Design review of a minibinder against a VapC family toxin

The target was a type II toxin-antitoxin system VapC family toxin from an Actinomycetota bacterium.

Target sequence: MKVFFDTSVLIAAFVNAHPRHSQCFPWILRVKRKEITGIISAHSLLESYSVLTSLPLSPRISSKLALSIIKENIISVFKIINYTENDYQKLLGDLAANELSGGSSYDGLLLHAAKKCNADKIITLNLNDFIRAAPELIKKMSLP

Starting binder sequence: MSKYSPEDLEQVLSIYGFIRDPELLEIYTSSKNPEESVKKMIEFYLKNAEKFSEEILEVVRES

The predicted pose of the binder on its target:
């Protein structure tokens, strides 16, 4: 089973104090154990870096530690969907046709990767936003 | 007394380690509080330092 992960699920799985940690963490274990094929957008790598380096911790997660975490716990574990110029041209056409604007365009970006890999399941903590961005995929979408 | 809060230090040590290593996961899930968790994790990192990157070991050594 191919499962596409929204960045929100990744973050909740890795941040102990996140209100949804207990729901998201088991999904990461299933990917690690190869019980499912975990798939993310390449954009989620950058979003994860931004969040990790911004956490108000003492000690802070340094730039080099954040990179090490991402390499060893995300890149080594997940299948990563990259984007070509043609992907962006198709994405922009779809965003305009669906009247998605502002920050919602990044939900569209992630969902383009989910479509590109033909995911069986899409998990997100932002279900309503994902449904709005790609209503044709609603049967594949769920909370973790 | 560490200069870091146990909760914050647990977060840093666990996010790096518990997916990678089943024993770090076990320490995280079985410990009664962050102070106990952190002490056990630091011991495990130091005992097994060759398995881990310098970035996390630097945090461990400063804790």
């Amino acid at each position: 089973m191919k499962v596409f992960f929204d960045t929100s699920v990744l973050i909740a799985a890795f941040v102990n104090a996140h209100p949804r940690h207990s729901q998201c963490f088991p999904w990461i274990l299933r990917v690690k154990r190869k019980e499912i094929t975990g798939i993310i957008s390449a954009h989620s790598l950058l979003e994860s870096y931004s969040v990790l380096t911004s956490l108000p911790l003492s000690p802070r997660i340094s730039s080099k530690l954040a990179l090490s975490i991402i390499k060893e716990n995300i890149i080594s574990v997940f299948k990563i969907i990259n984007y070509t110029e043609n992907d962006y041209q198709k994405l922009l056409g779809d965003l305009a046709a669906n009247e998605l604007s502002g920050g919602s365009s990044y939900d569209g970006l992630l969902l383009h990767a989910a479509k590109k890999c033909n995911a069986d399941k899409i998990i997100t903590l932002n279900l309503n936003d994902f449904i709005r961005a790609a209503p044709e995929l609603i049967k594949k979408m769920s909370l973790p | 007394m560490s200069k870091y809060s146990p909760e914050d230090l647990e977060q840093v040590l666990s996010i790096y380690g518990f997916i990678r290593d089943p024993e770090l996961l076990e320490i995280y899930t079985s410990s009664k509080n962050p102070e106990e968790s952190v002490k056990k994790m630091i011991e495990f990192y130091l005992k097994n330092a060759e398995k881990f990157s310098e970035e996390i070991l630097e945090v461990v050594r400063e804790s």

All structures and outcomes here were predicted by computer, and none was measured in an experiment.

1. The first variant changed the binder from S to P at position 2 and from E to Q at position 10. S2, in a loop, had no steady contact, while E10 in helix 1 grazed target N16. The calculation favored the pair, which became the template for further changes. P2 brushed target P59, Q10 still grazed N16, and binder Y4 gained hydrogen bonds to the backbone of target P59 and R60. Proline may have stiffened the loop around Y4, though neither change was tested alone.

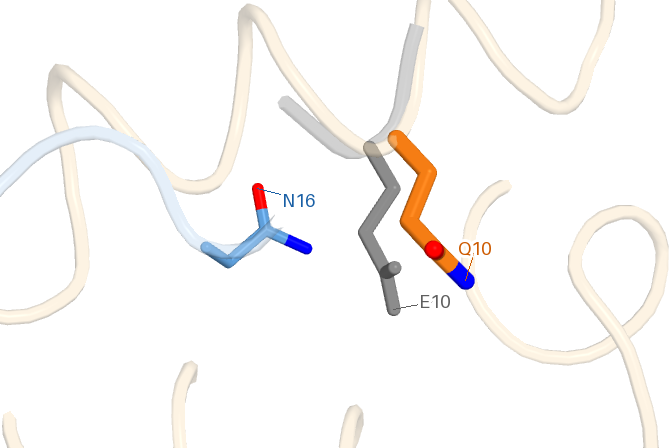
E to Q at position 10 beside target N16, with the old side chain gray, the new one orange and the target's residues blue. Each close-up shows one of several predicted models, with close polar atoms joined by dashes; some don't hold up in repeat predictions, and the text doesn't count them.

2. Next came I to L at position 15 and I to Q at position 56. I15 in helix 1 had rested against target F14, V15 and I69, and I56 in helix 4 against target L65. This variant was strongly disfavored. L15 exchanged target V15 for L52, while Q56 left L65 and hydrogen-bonded to target E72, which binder Y16 released. Either leucine's different shape or the loss of a nonpolar partner for L65 could have been responsible.

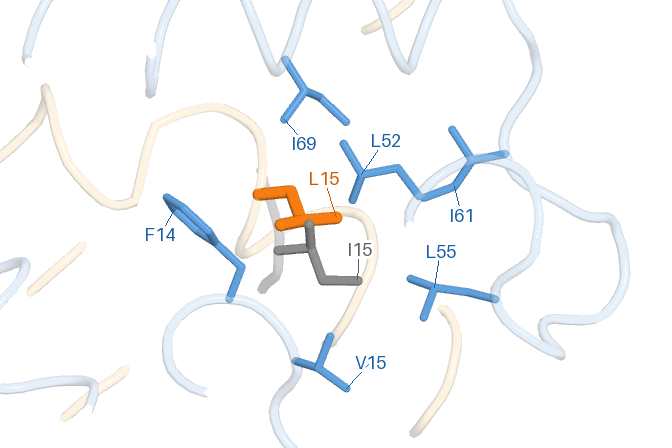
I to L at position 15, among target F14, V15, L52 and I69.

3. Two neighbors in helix 1 changed, I to R at position 19 and R to W at position 20. I19 had touched target F14, I28, L29, K32 and N73, and R20 had formed a salt bridge with target E72. The calculation strongly disfavored the result. R19 found no steady contact, and W20 lay against target L29 and K32. Vacating a largely hydrophobic patch while breaking a charge pair was the likely cost.

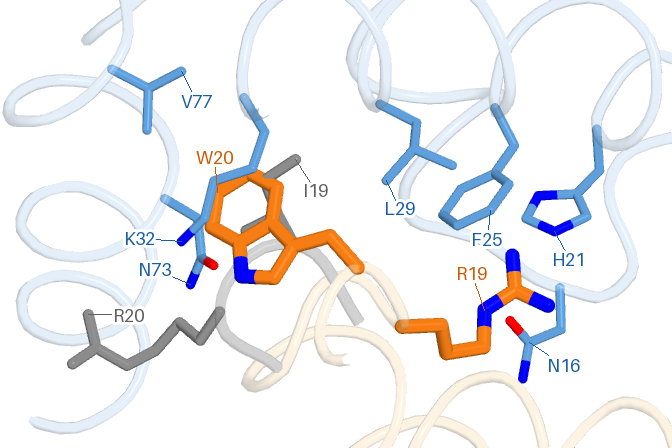
I to R at position 19 and R to W at position 20 near target L29, K32 and N73, with the old binder laid onto the new pose.

4. This variant combined Q to E at position 10 with I to V at position 56. Q10 had skimmed target N16, and I56 had leaned on target L65. The calculation showed no real preference, so the template stayed. E10 remained at the edge of N16, and the shorter valine only just reached L65. The restored glutamate's apparent harmlessness hinted that proline had mattered more in variant 1.

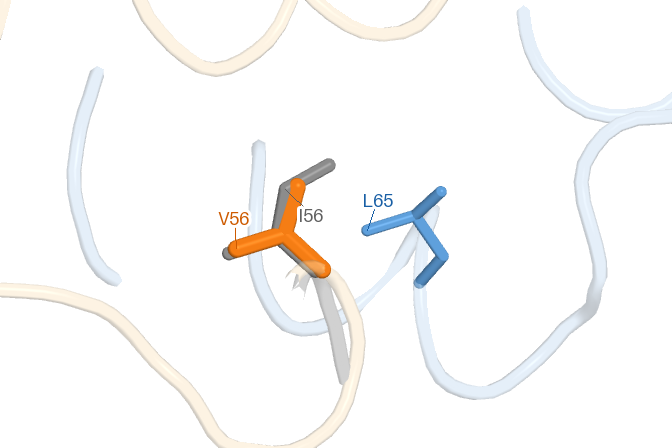
I to V at position 56, beside target L65.

5. The changes were D to E at position 8 and L to Y at position 25. D8 in helix 1 had touched target L57 and hydrogen-bonded to the S58 backbone, while L25 in helix 2 had met target F25. The pair was neither favored nor disfavored and was not kept. Both new residues held the same partners, probably because glutamate preserved the carboxylate and tyrosine still offered a nonpolar face.

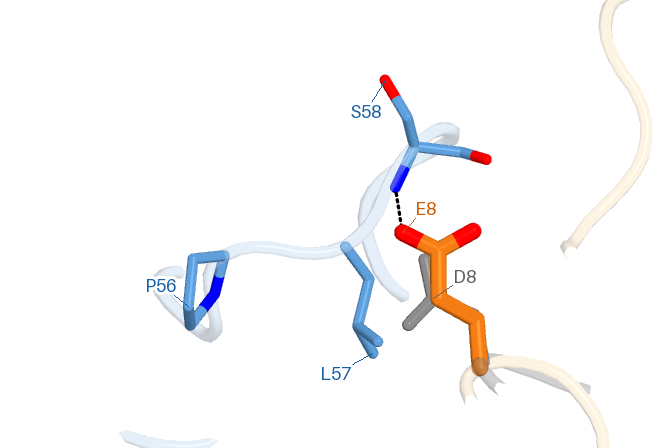
D to E at position 8, with target P56, L57 and S58.

6. I to E at position 15 was paired with E to S at position 55. I15 had contacted target F14, V15 and I69, and E55 in helix 4 had lain along target K64, L65 and S68, near the like charge of E72. The variant was heavily disfavored by the calculation. The binder could not be placed reliably, so no new contacts could be read. A carboxylate facing hydrophobic residues was a plausible cause, since burying charge means stripping away its water.

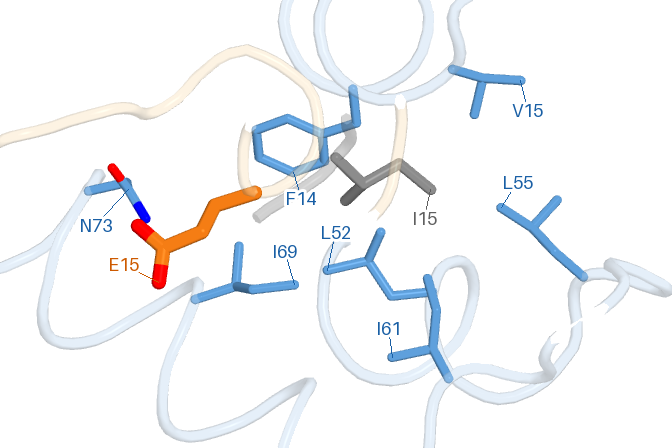
I to E at position 15, with target F14, V15, I61 and I69.

7. Helix 1 received V to A at position 12 and I to F at position 19. V12 had lightly touched target L57, I61 and L65, and I19 had occupied the patch around target F14, I28 and L29. The calculation strongly disfavored this combination. F19 kept all of isoleucine's partners, but A12 met target P59 and binder Y4 lost its hydrogen bonds to the target backbone. The bulky ring, the smaller alanine or both may have shifted the helix.

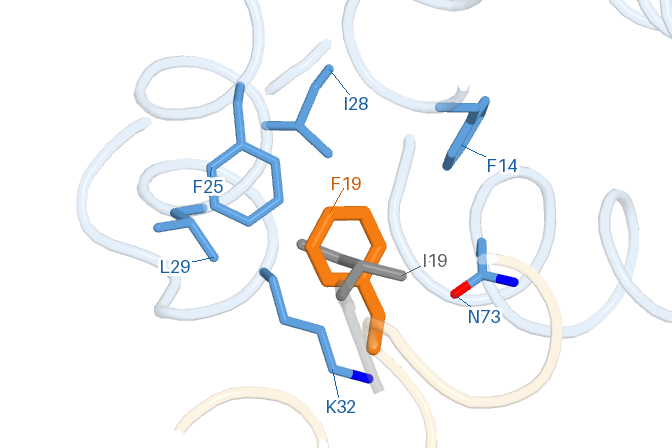
I to F at position 19, among target F14, I28, L29, K32 and N73.

8. This variant carried I to L at position 19 and I to K at position 42. I19 had touched target F14, I28, L29, K32 and N73, whereas I42 in helix 3 had no lasting target contact. It was favored by the calculation and became the template. L19 kept those neighbors without the earlier backbone hydrogen bond to K32, and K42 stayed off the interface. Leucine may have fitted the patch more comfortably, but the contacts showed no clear gain, and an indirect effect of K42 remained possible.

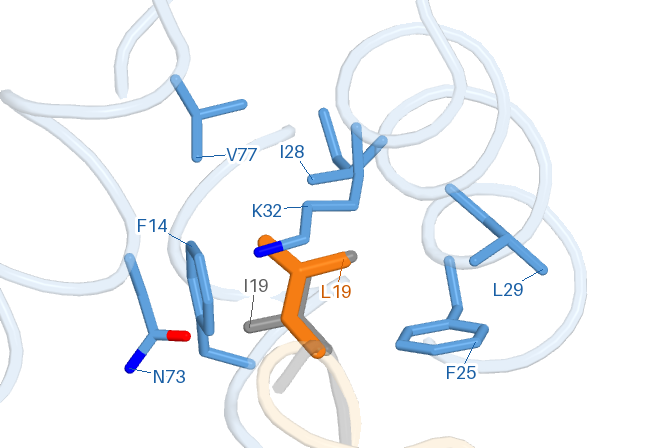
I to L at position 19, among target F14, I28, L29, K32 and N73.

9. The next pair was L to A at position 19 and R to D at position 20. L19 had covered the patch around target I28, and R20 had been salt-bridged to target E72. The calculation disfavored it by a wide margin. A19 merely brushed target L29 and K32, while D20 paired with K32 but sat near the negative E72. The new salt bridge apparently could not offset that repulsion and the lost hydrophobic contact.

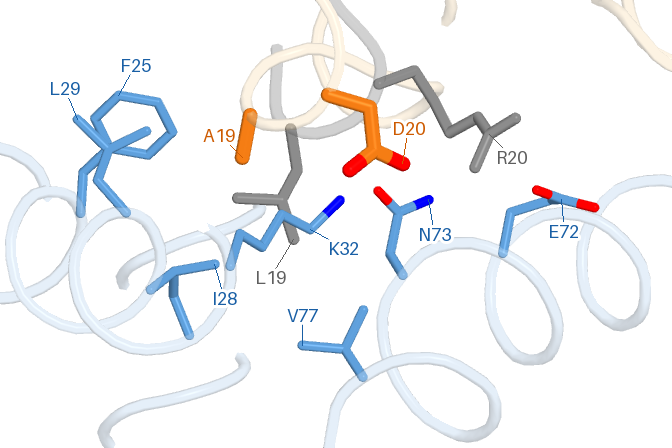
L to A at position 19 and R to D at position 20, with target L29, K32 and E72.

10. I to S at position 15 accompanied L to A at position 19. Both old residues had touched target F14, with I15 also reaching target V15 and I69, and L19 reaching target I28, L29, K32 and N73. The variant was strongly disfavored. S15 hydrogen-bonded to the F14 backbone, while A19 touched N73 and bonded to K32 through its own backbone. These polar links probably did not make up for the nonpolar surface removed.

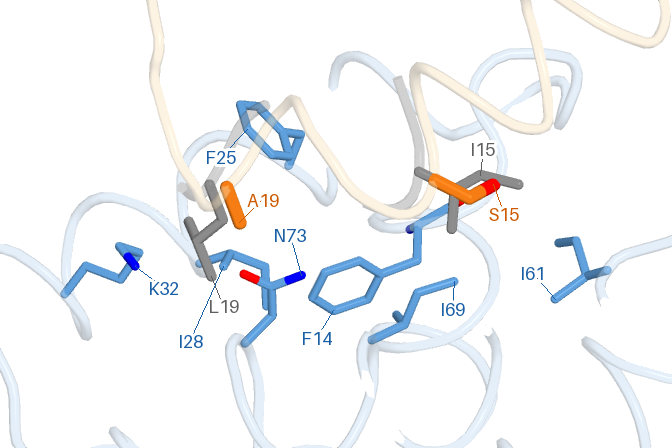
I to S at position 15 and L to A at position 19, with target F14, I28, K32, I69 and N73.

11. Here the changes were Q to I at position 11 and L to Q at position 19. Q11 in helix 1 had rested on target L57, and L19 on the patch around target I28. The calculation came out strongly against them. I11 kept L57, and Q19 retained every partner except target L29. With so few contacts altered, the likelier problem was a polar amide in largely nonpolar surroundings.

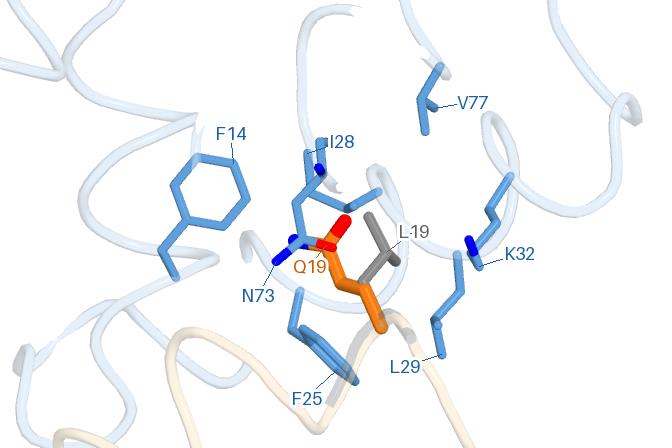
L to Q at position 19, among target F14, I28, L29, K32 and N73.

12. R to A at position 20 was tried with I to V at position 56. R20 had engaged target E72 through a salt bridge and a hydrogen bond to its backbone, and I56 had touched target L65. This variant was heavily disfavored. A20 only grazed target N73, V56 only grazed L65, and binder Y16 lost its hydrogen bond to E72. Because V56 had been tolerated in variant 4, losing the arginine was the probable cause.

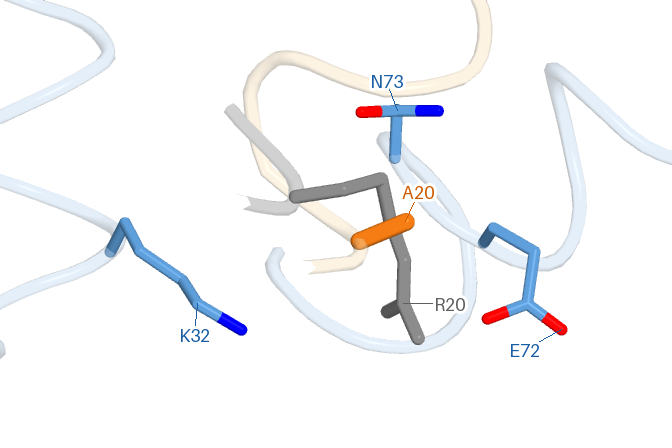
R to A at position 20, near target K32, E72 and N73.

13. The variant joined L to E at position 19 with S to H at position 53. L19 had sat in the patch around target I28, and S53, in a loop, had hydrogen-bonded to target S68. The calculation strongly disfavored it. E19 lost target F14 and L29, while H53 lay against target S68 and E72 without the hydrogen bond. A charge seemed ill suited to the patch even with target K32 nearby, although histidine may have contributed.

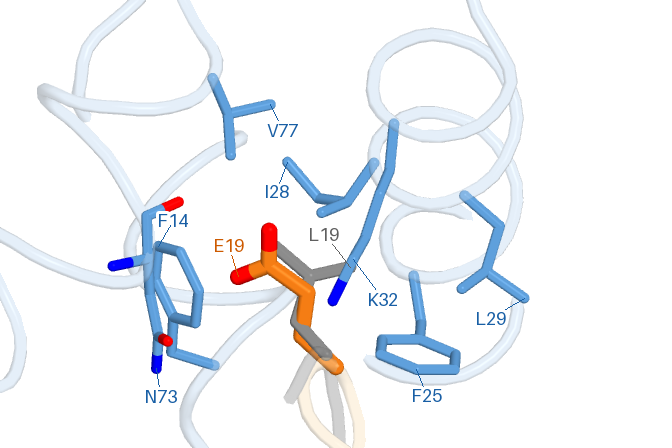
L to E at position 19, among target F14, I28, L29, K32 and N73.

14. Q to L at position 11 came with I to S at position 15. Q11 had touched target L57, and I15 had touched target F14, V15 and I69. The calculation rated the variant about level with the template, which was retained. L11 reached target V15 as well as L57, and S15 hydrogen-bonded to the F14 backbone. Position 15 thus appeared to accept a small neutral residue, perhaps with help from L11, which pointed to A19 as the main liability in variant 10.

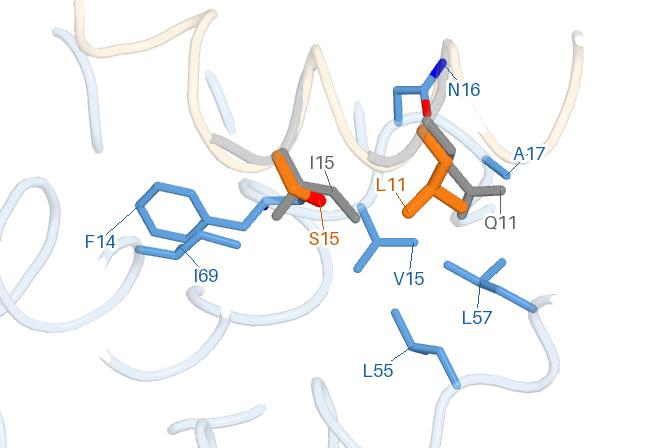
Q to L at position 11 and I to S at position 15, with target F14, V15, L57 and I69.

15. The changes were Y to V at position 4 and I to E at position 15. Y4 had lain against target S58 and P59, hydrogen-bonding to the backbone of P59 and R60, while I15 had met target F14, V15 and I69. The pair was strongly disfavored by the calculation. No trustworthy bound arrangement emerged. Variant 6 had behaved the same way, making the shared E15 the leading suspect, though removing the tyrosine could have added to the cost.

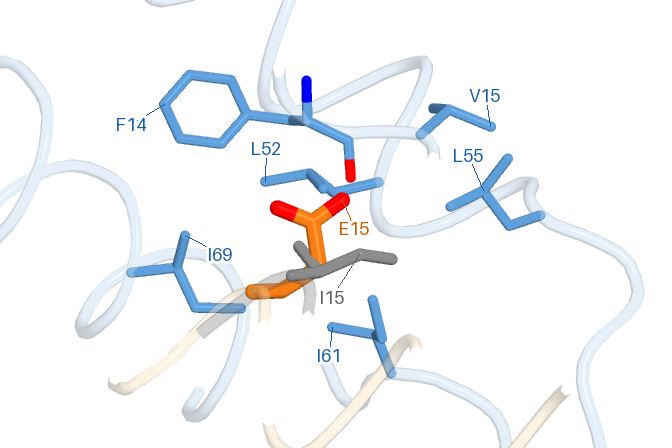
I to E at position 15, with target F14, V15, L52, L55 and I69.

16. A single change, V to L at position 59, altered a helix 4 residue that had skimmed target L65. The calculation disfavored it. L59 still made only glancing contact with L65, and binder L19 lost its contact with target K32. The local contacts did not explain the result.

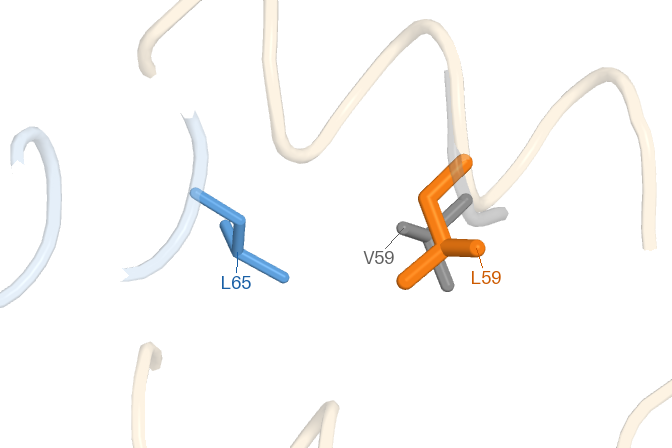
V to L at position 59, beside target L65.

17. D to N at position 8 was combined with Y to F at position 16. D8 had engaged target L57 and the S58 backbone, and Y16 in helix 1 had touched target I69 and hydrogen-bonded to E72. The variant was disfavored. N8 kept aspartate's contacts, while F16 added target S68 but, lacking a hydroxyl, lost the bond to E72. Either the missing hydroxyl or the missing charge at position 8 could have mattered.

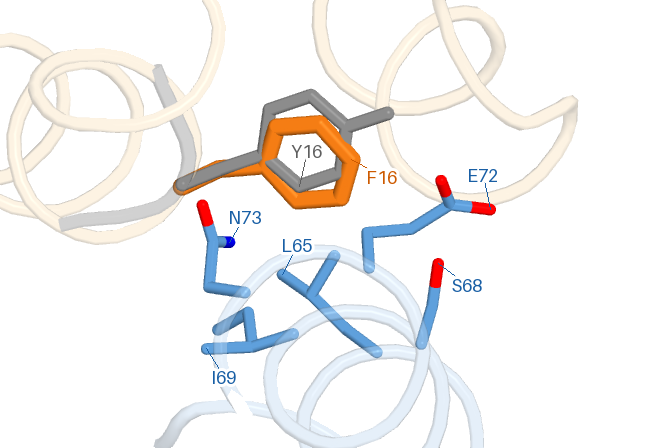
Y to F at position 16, with target S68, I69, E72 and N73.

18. Y to F at position 16 returned, now with L to D at position 25. Y16 had contacted target I69 and E72, and L25 had rested on target F25. The calculation strongly disfavored this pairing. F16 spread to target L65 and S68, D25 stayed against F25, and binder L19 lost target L29 and K32. The steeper drop than in variant 17 suggested a penalty for placing a carboxylate against the aromatic ring.

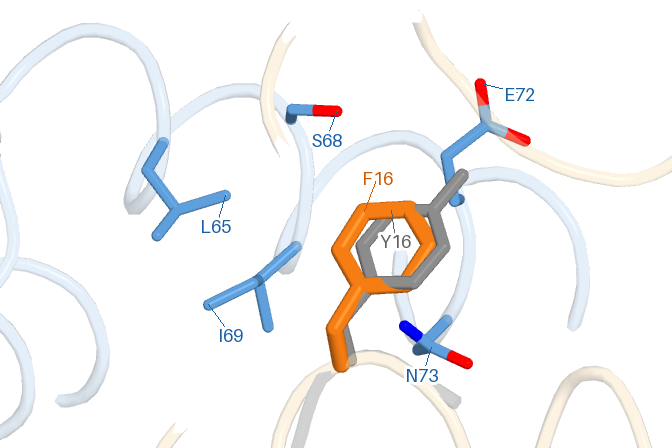
Y to F at position 16, with target L65, S68, I69 and E72.

19. I to V at position 15 was made alone, shortening the residue that had touched target F14, V15 and I69. It was favored by the calculation and became the template. The valine kept F14 and I69, and its backbone hydrogen-bonded to target N73. Binder Q11 and S14 gained hydrogen bonds to the target F14 backbone and N16, respectively, while binder Y4 and Y16 lost theirs to target P59 and E72. The smaller branched side chain may have let helix 1 settle closer to target F14 and N16.

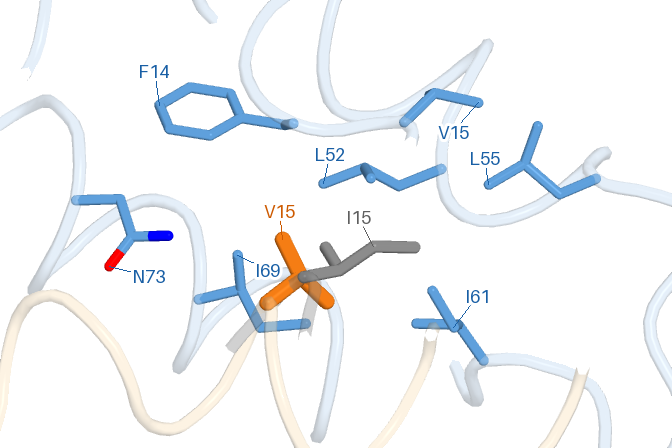
I to V at position 15, among target F14, V15, I69 and N73.

Variant 19 was the best design overall, and the calculation strongly favored it over the start. It carried S to P at position 2, E to Q at position 10, I to V at position 15, I to L at position 19 and I to K at position 42.

Final binder sequence: MPKYSPEDLQQVLSVYGFLRDPELLEIYTSSKNPEESVKKMKEFYLKNAEKFSEEILEVVRES

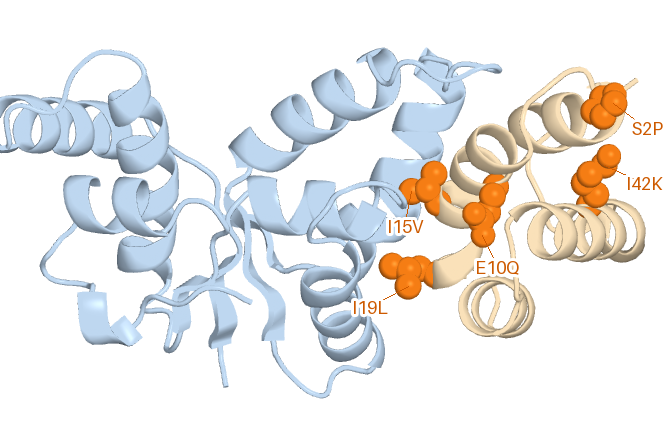
The whole final complex, with the target pale blue, the binder pale orange and the side chains that differ from the start as orange spheres.

The predictions favored an interface carried by binder helix 1, especially positions 15, 19 and 20. Position 15, facing target F14 and I69, did best with compact, nonpolar valine, the only gain traced to a single change. Position 19 appeared to need leucine or isoleucine for the patch around target I28, L29 and K32, although the final model showed L19 touching only target K32 and N73. Position 20 was best left as arginine near target E72. Around this core, the predictions supported keeping binder Y4 beside target P59, an acidic residue at position 8 near target S58, binder Y16 against target I69, and a nonpolar face at position 25 against target F25.

The predictions argued against glutamate at position 15, aspartate at position 25, leucine at position 59 and any tested replacement of binder R20. At position 19, every variant with a small, polar, charged or aromatic residue was strongly disfavored. Apart from position 59, these cautions rested on paired changes, and they were firmest where the same pattern recurred with different partners.